Q: The target is a putative zinc- or iron-chelating domain-containing protein from Desulfacinum infernum: MSRKSYGAPDFTLEDLYAMIPEMQCIDGCTECCRRFGVPSRTPLEDARIREYLASQGRTVLPAQGTTCPYLTDRGCTIYPVRPFTCRLFGTSPNYLCPHGARPLELLHEDLEAEIFARYQDFFHRGA

The starting binder is a nanobody: QVQLQESGGGLVQPGGSLRLSCAASGRTLSSARHSWFRQAPGKEREFVAVAFFKFGLTFYADSVQGRFTVSRDDAKNTVYLQMNSLKPEDTAVYYCAISELDRYGPYYSYWGQGTQVTVSS

This is the structural model for those sequences.
């Protein structure tokens, strides 16, 4: 079995998300989900969310002020497919969780820049 | 399931070098996020390095930048941490960790048991 070379392999949304460290959120905290409304997403992320919802017999929800419509008493109902912005919040000194939750490591400036550069490529690929 | 085993720790004099190994058993993890952490007695775990070998990217904590290098041998499914110009402050148990994200599943992290590095006169 030949090893894939580094260079020009297909870079996926899953690859992008894996570059972001997992947040160690305060148990039960949903404050960010109540402040930023419907999560911003690229066309590819939107398609991914629609596919996930369809698998559960659900459809996309309209905006409801500043509270994310996918938030329930049991947490985020699209957690496995939550978009880039929801995964990124709290992971960098530029947008720390105000309640003190932190990832295992904060994003270094160079890694953060690389993550954003790759995220921007999805605006051009998502058609 | 993935299991990780660190090796290569030991006693070394200041200025010396060691190479730690993190051998993975189970499936190949070429698209995973590979990290090194360390923990000195009485201190919290500290980030050392992270590598994304699929993309040729590595990042280091400021305290080890220029002295430590992460690499991989795909044939052996093993990640290395080359530690040069070692200082007493580098004394710690070193852990490797591998993280991956299933498509619709949870974020998985796998940790080794650790290997002791002691830098002492």
């Amino acid at each position: 079995m030949s090893r894939k070379s580094y260079g020009a392999p297909d870079f996926t949304l899953e690859d992008l998300y894996a570059m972001i460290p997992e947040m160690q959120c305060i148990d039960g905290c949903t404050e960010c989900c109540r402040r930023f409304g419907v999560p911003s997403r690229t066309p590819l992320e939107d398609a991914r969310i629609r596919e996930y919802l369809a698998s559960q017999g659900r459809t996309v929800l309209p905006a409801q002020g500043t509270t994310c419509p996918y938030l329930t008493d049991r947490g985020c109902t699209i957690y496995p497919v939550r978009p880039f912005t929801c995964r990124l919040f709290g992971t960098s000194p530029n947008y720390l969780c105000p309640h003190g939750a932190r990832p295992l490591e904060l994003l270094h400036e160079d890694l953060e820049a690389e993550i954003f550069a790759r995220y921007q490529d999805f605006f051009h690929r998502g058609a | 399931q993935v299991q990780l085993q660190e090796s290569g720790g030991g006693l070394v004099q200041p200025g010396g070098s060691l190479r730690l190994s993190c051998a993975a058993s189970g499936r190949t993890l070429s698209s995973a996020r590979h990290s090194w952490f360390r923990q000195a007695p009485g201190k919290e775990r500290e980030f050392v390095a992270v590598a994304f070998f699929k993309f040729g990217l590595t990042f280091y904590a400021d305290s080890v930048q220029g002295r430590f290098t992460v690499s991989r041998d795909d044939a052996k499914n093993t990640v290395y941490l080359q530690m040069n110009s070692l200082k007493p402050e580098d004394t710690a148990v070193y852990y490797c960790a591998i993280s991956e994200l299933d498509r619709y599943g949870p974020y998985y992290s796998y940790w080794g048991q650790g290997t002791q590095v002691t830098v002492s006169s």

What is the site like?

A: It is largely helical, with adjoining loops. The target offers hydrophobic residues such as F11, M19 and L111 among acidic ones such as E14, D15, E22 and E105. Numbering runs sequentially along each chain, without an antibody scheme. All structures and outcomes here are computed, and only experiments could confirm them.

Q: What does F53Y, in the binder's CDR2, do in the first round?

A: The modelled interface deteriorates. F53 has no stable target contact, and the tyrosine variant cannot be placed reliably, so contacts don't explain the cost of the added hydroxyl.

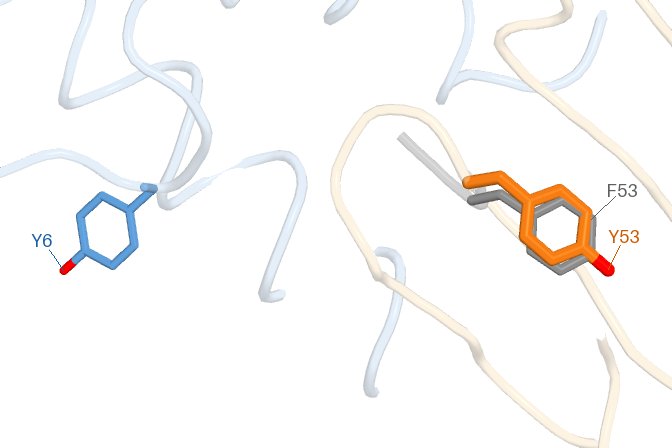
F53Y is shown near target Y6, with the old side chain gray, the new one orange and target residues blue. Dashes in these pictures mark polar contacts in a single prediction; the text counts only contacts that most of the models share.

Q: And R103L, in CDR3?

A: It is disfavored by the calculation. R103 rests against target E14 and forms a backbone hydrogen bond with target R48. The variant's pose is uncertain, but leucine probably suits these charged surroundings less well.

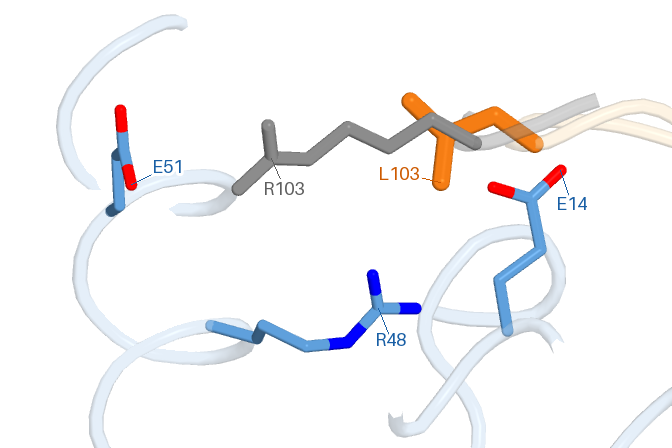
R103L is shown with target E14, R48 and E51.

Q: What about R33G, in CDR1?

A: The modelled interface deteriorates sharply. R33 lies against target P21 and forms a salt bridge with target E105. Glycine can supply neither contact, which may be why no dependable pose emerges.

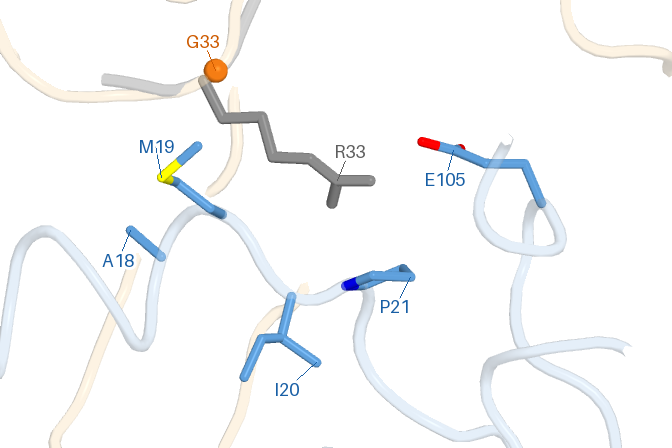
R33G is overlaid on the earlier pose near target P21 and E105.

Q: How does L101W, in CDR3, fare?

A: The calculation strongly disfavors it. L101 touches target Y17, while the variant has no clear placement. Tryptophan is also hydrophobic, but may be too bulky beside this helix.

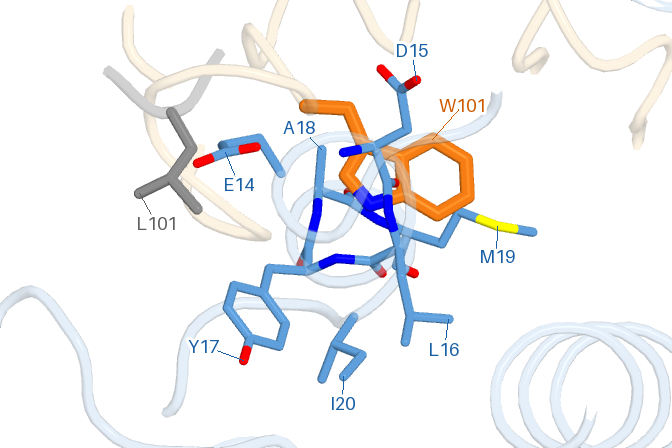
L101W is overlaid on the earlier pose near target E14, Y17 and A18.

Q: What happens with F52N, in CDR2?

A: There is a large deterioration in the modelled interface. F52 covers target M19 and L111. Small, polar asparagine is presumably a poor match for that greasy patch, and the pose becomes uncertain.

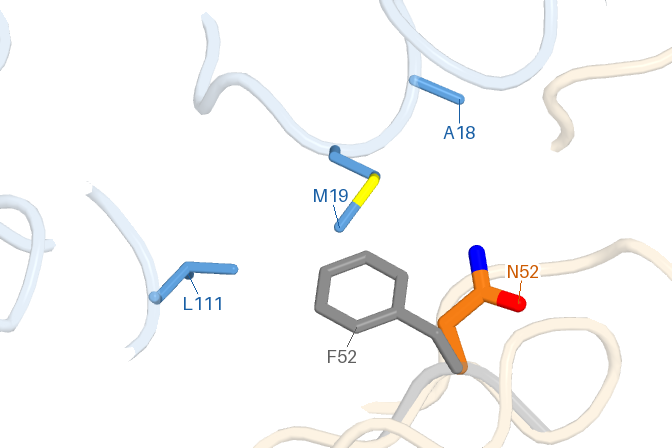
F52N is overlaid on the earlier pose near target M19 and L111.

Q: And K54L, in the same loop?

A: It is heavily disfavored by the calculation. K54 contacts target P9 and D15, forming a salt bridge with the latter. Leucine yields no reliable pose, plausibly because the positive charge is gone.

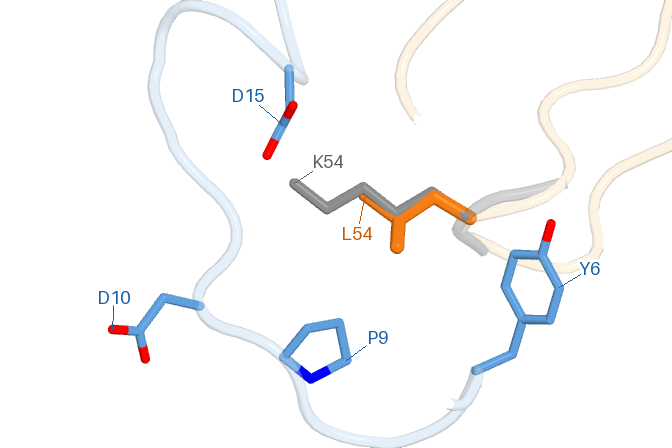
K54L is overlaid on the earlier pose near target P9 and D15.

Q: What if F53Y is combined with L101E?

A: The modelled interface deteriorates greatly, leaving no trustworthy pose. F53Y alone costs less, which suggests that replacing the leucine against target Y17 adds harm. Glutamate might also be repelled by target E14.

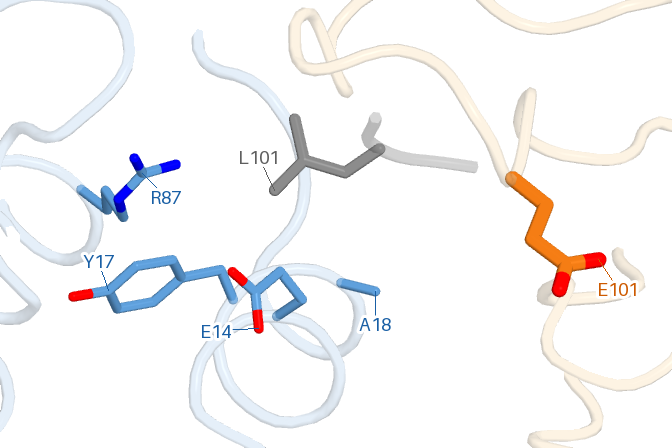
L101E is overlaid on the earlier pose near target E14 and Y17.

Q: How about K54Y?

A: The calculation disfavors it strongly, and its placement is unresolved. Tyrosine can hydrogen bond but, like leucine, cannot replace the salt bridge to target D15. Both results point to a need for the charge.

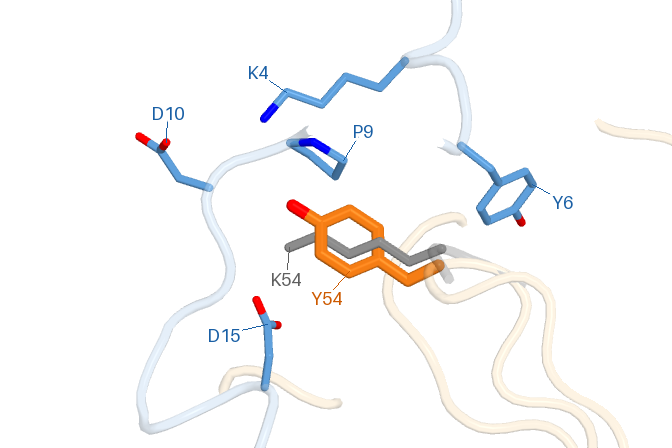
K54Y is overlaid on the earlier pose near target P9, D10 and D15.

Q: What does F53R do?

A: It makes the modelled interface deteriorate severely, with no convincing pose. F53 has no persistent target contact to lose, so the cause is unclear; its ring may help shape CDR2. The starting sequence remains the best design so far.

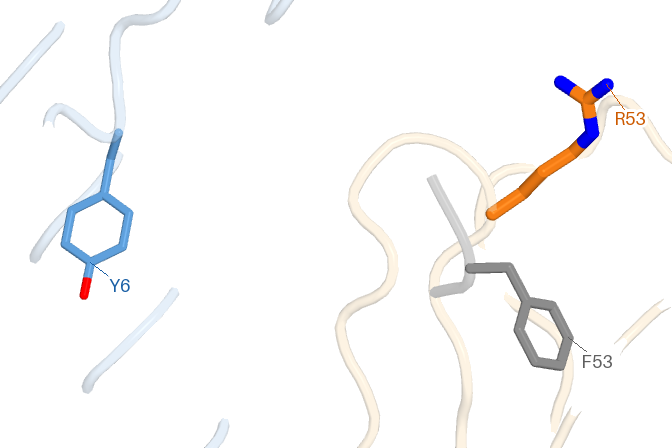
F53R is shown with target Y6.

Q: What comes of G56D in CDR2 together with P106M in CDR3?

A: The modelled interface improves, and both mutations enter the best design so far. Position 56 makes no lasting contact either way, whereas M106 reaches target Y79, which proline does not. Binder L101 gains target A18, and binder Y107 hydrogen bonds to the backbone of target Y17. Meanwhile, binder R103 loses target E14, and binder Y104 loses target E51 and V81. Flexible methionine against an aromatic ring is a plausible benefit, but neither mutation is assessed alone.

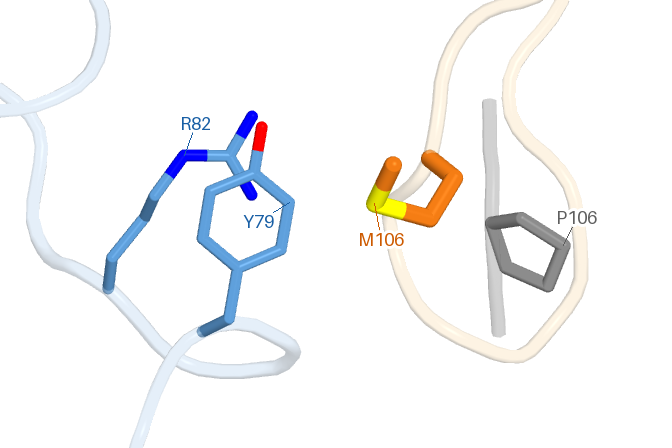
P106M is shown with target Y79 and R82.

Q: From there, what about R33A with M106D?

A: The pair is strongly disfavored by the calculation and cannot be placed with confidence. Alanine removes the side chain that meets target P21, E105 and the M19 backbone, while aspartate puts a charge where methionine meets target Y79. Either or both could be responsible.

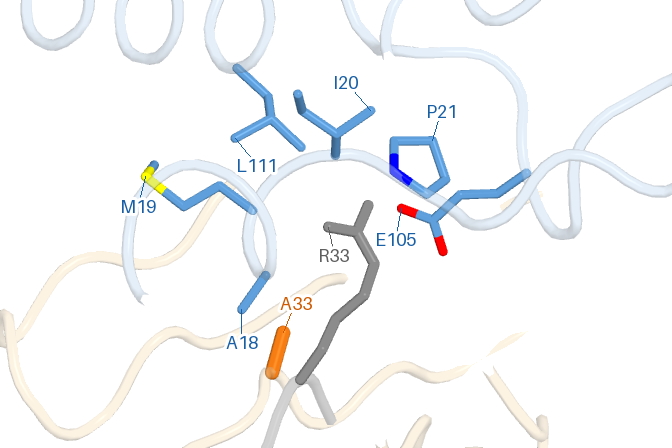
R33A is overlaid on the earlier pose near target M19, P21 and E105.

Q: And Y107V with S109L, both in CDR3?

A: The modelled interface deteriorates. Valine still touches target E22 but loses tyrosine's hydrogen bonds to the target backbone at Y17 and I20. S109 only grazes target E22, whereas L109 rests on target L104. Elsewhere, CDR3 gains contacts with target R48 and V81, while binder F37, F59 and D62 lose theirs with target E105, E114 and H108, respectively. The gains apparently fail to cover the losses.

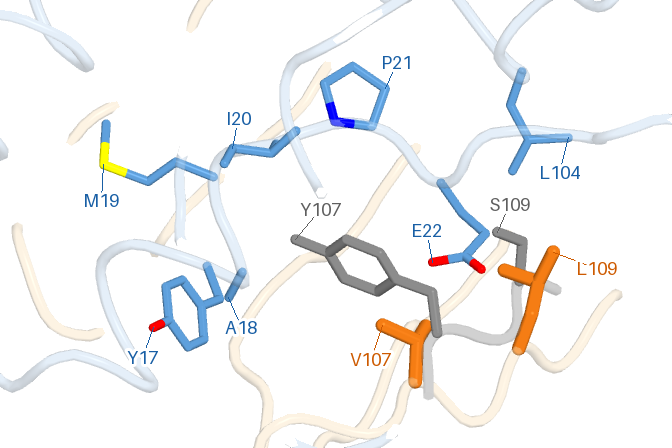
Y107V and S109L are shown with target Y17, I20, E22 and L104.

Q: How does the round with F53W go?

A: The calculation disfavors it. Neither ring holds a target contact, so the interface offers no explanation. As with tyrosine and arginine, the effect may lie within the binder.

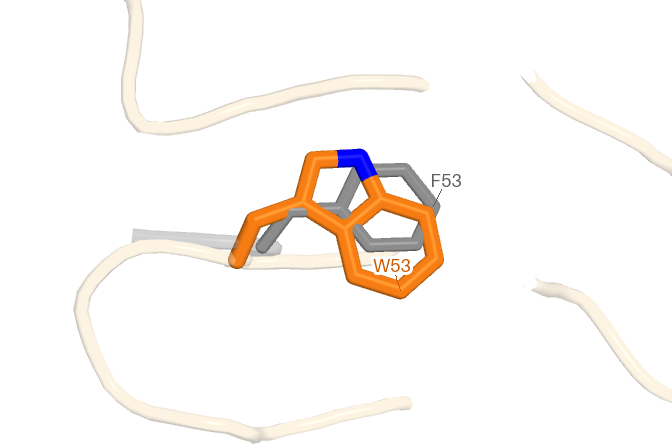
F53W is shown with no target residue close enough to draw.

Q: What about L29S, in CDR1?

A: It is favored by the calculation and joins the best design so far. Neither residue steadily touches the target, but nearby binder S31 now contacts and hydrogen bonds to target D15, while binder F37 loses target L104. A smaller, polar residue may let CDR1 settle against the acidic helix.

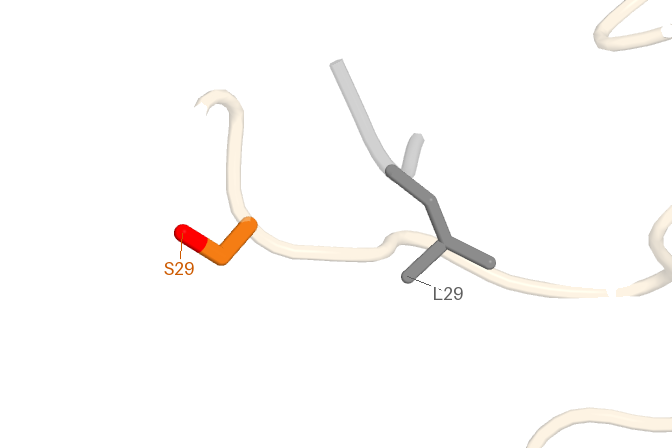
L29S is shown with the old binder overlaid on the new pose and no target residue close enough to draw.

Q: What is the effect of F55L in CDR2 with Y107E?

A: Together they make the modelled interface deteriorate. L55 keeps target F11 and trades target D15 for M19. E107 loses the hydrogen bonds to the target backbone and brings a negative charge beside target E22. Repulsion is a likely contributor, though the two mutations cannot be separated.

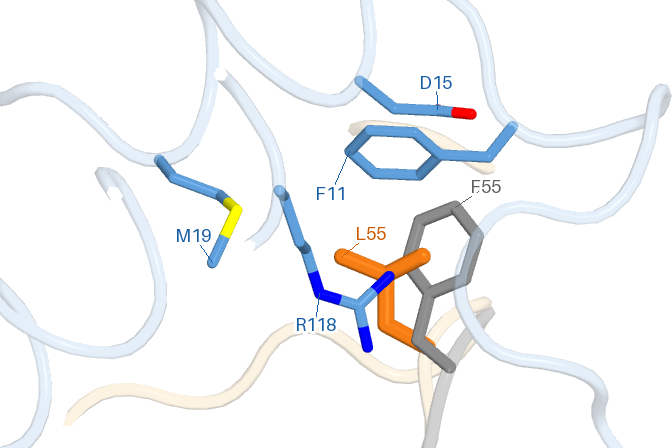
F55L is shown with target F11, D15, M19 and R118.

Q: And S99T, in CDR3?

A: The modelled interface improves, so T99 is carried forward. Neither serine nor threonine has a stable target contact here. However, binder S29 gains a hydrogen bond to target E14, binder S31 touches that same glutamate, and binder Y104 gains a backbone hydrogen bond with target R48. The branched side chain may act indirectly by steadying the loops.

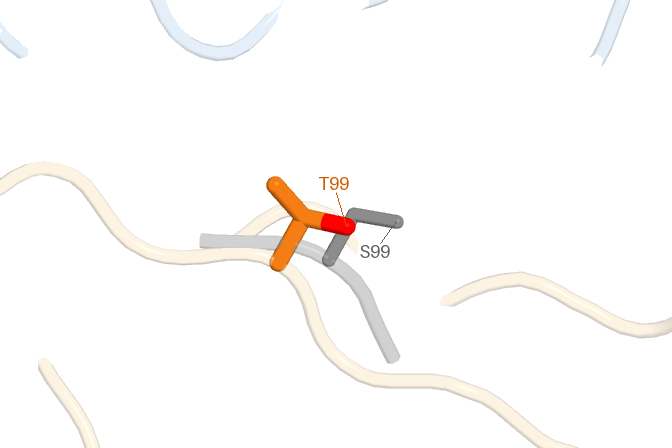
S99T is shown with no target residue close enough to draw.

Q: How do F52R and F55V fare together?

A: They are heavily disfavored by the calculation, with no reliable pose. F52 covers target M19 and L111, and F55 by now spans target P9, F11, D15, M19 and R118. Charged arginine and small valine probably cannot replace that broad aromatic packing.

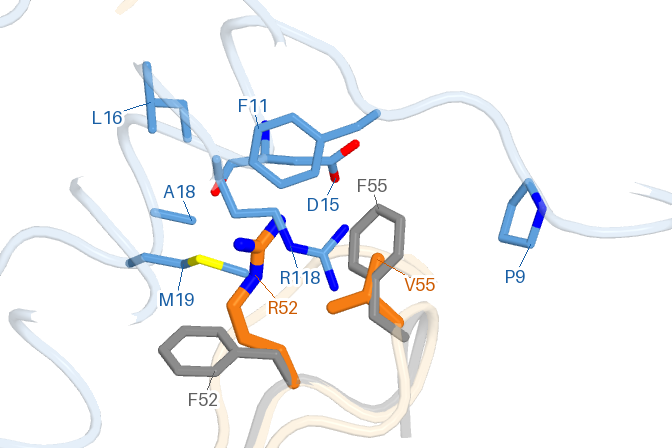
F52R and F55V are overlaid on the earlier pose near target F11, D15, M19 and R118.

Q: Which design is best overall?

A: The one carrying L29S, G56D, S99T and P106M. Its modelled interface is confident and greatly improved over the start. Its sequence is: QVQLQESGGGLVQPGGSLRLSCAASGRTSSSARHSWFRQAPGKEREFVAVAFFKFDLTFYADSVQGRFTVSRDDAKNTVYLQMNSLKPEDTAVYYCAITELDRYGMYYSYWGQGTQVTVSS

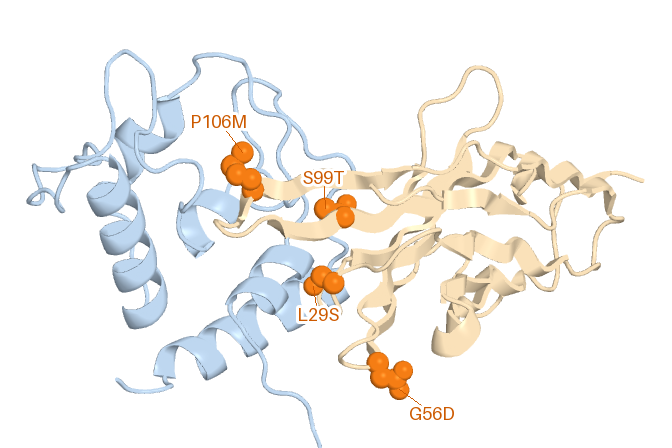
The final complex is shown with the target pale blue, the binder pale orange and the mutated side chains as orange spheres.

Q: What does this target want from a binder?

A: The predictions favor positive side chains at binder positions 33 and 54, paired with target E105 and D15, and aromatic rings at 52 and 55 over target F11, M19 and L111. In CDR3 they favor leucine at 101 against target Y17, and arginine over leucine at 103. Methionine at 106 by target Y79 and tyrosine at 107, bonding to the target backbone, also fit, although the evidence at 55, 106 and 107 comes only from paired mutations.

In supporting positions, the calculation prefers binder S29, F53 and T99. It argues against removing the salt bridges, making the hydrophobic contacts polar, adding bulk at 101, or placing negative charge beside the target's glutamates.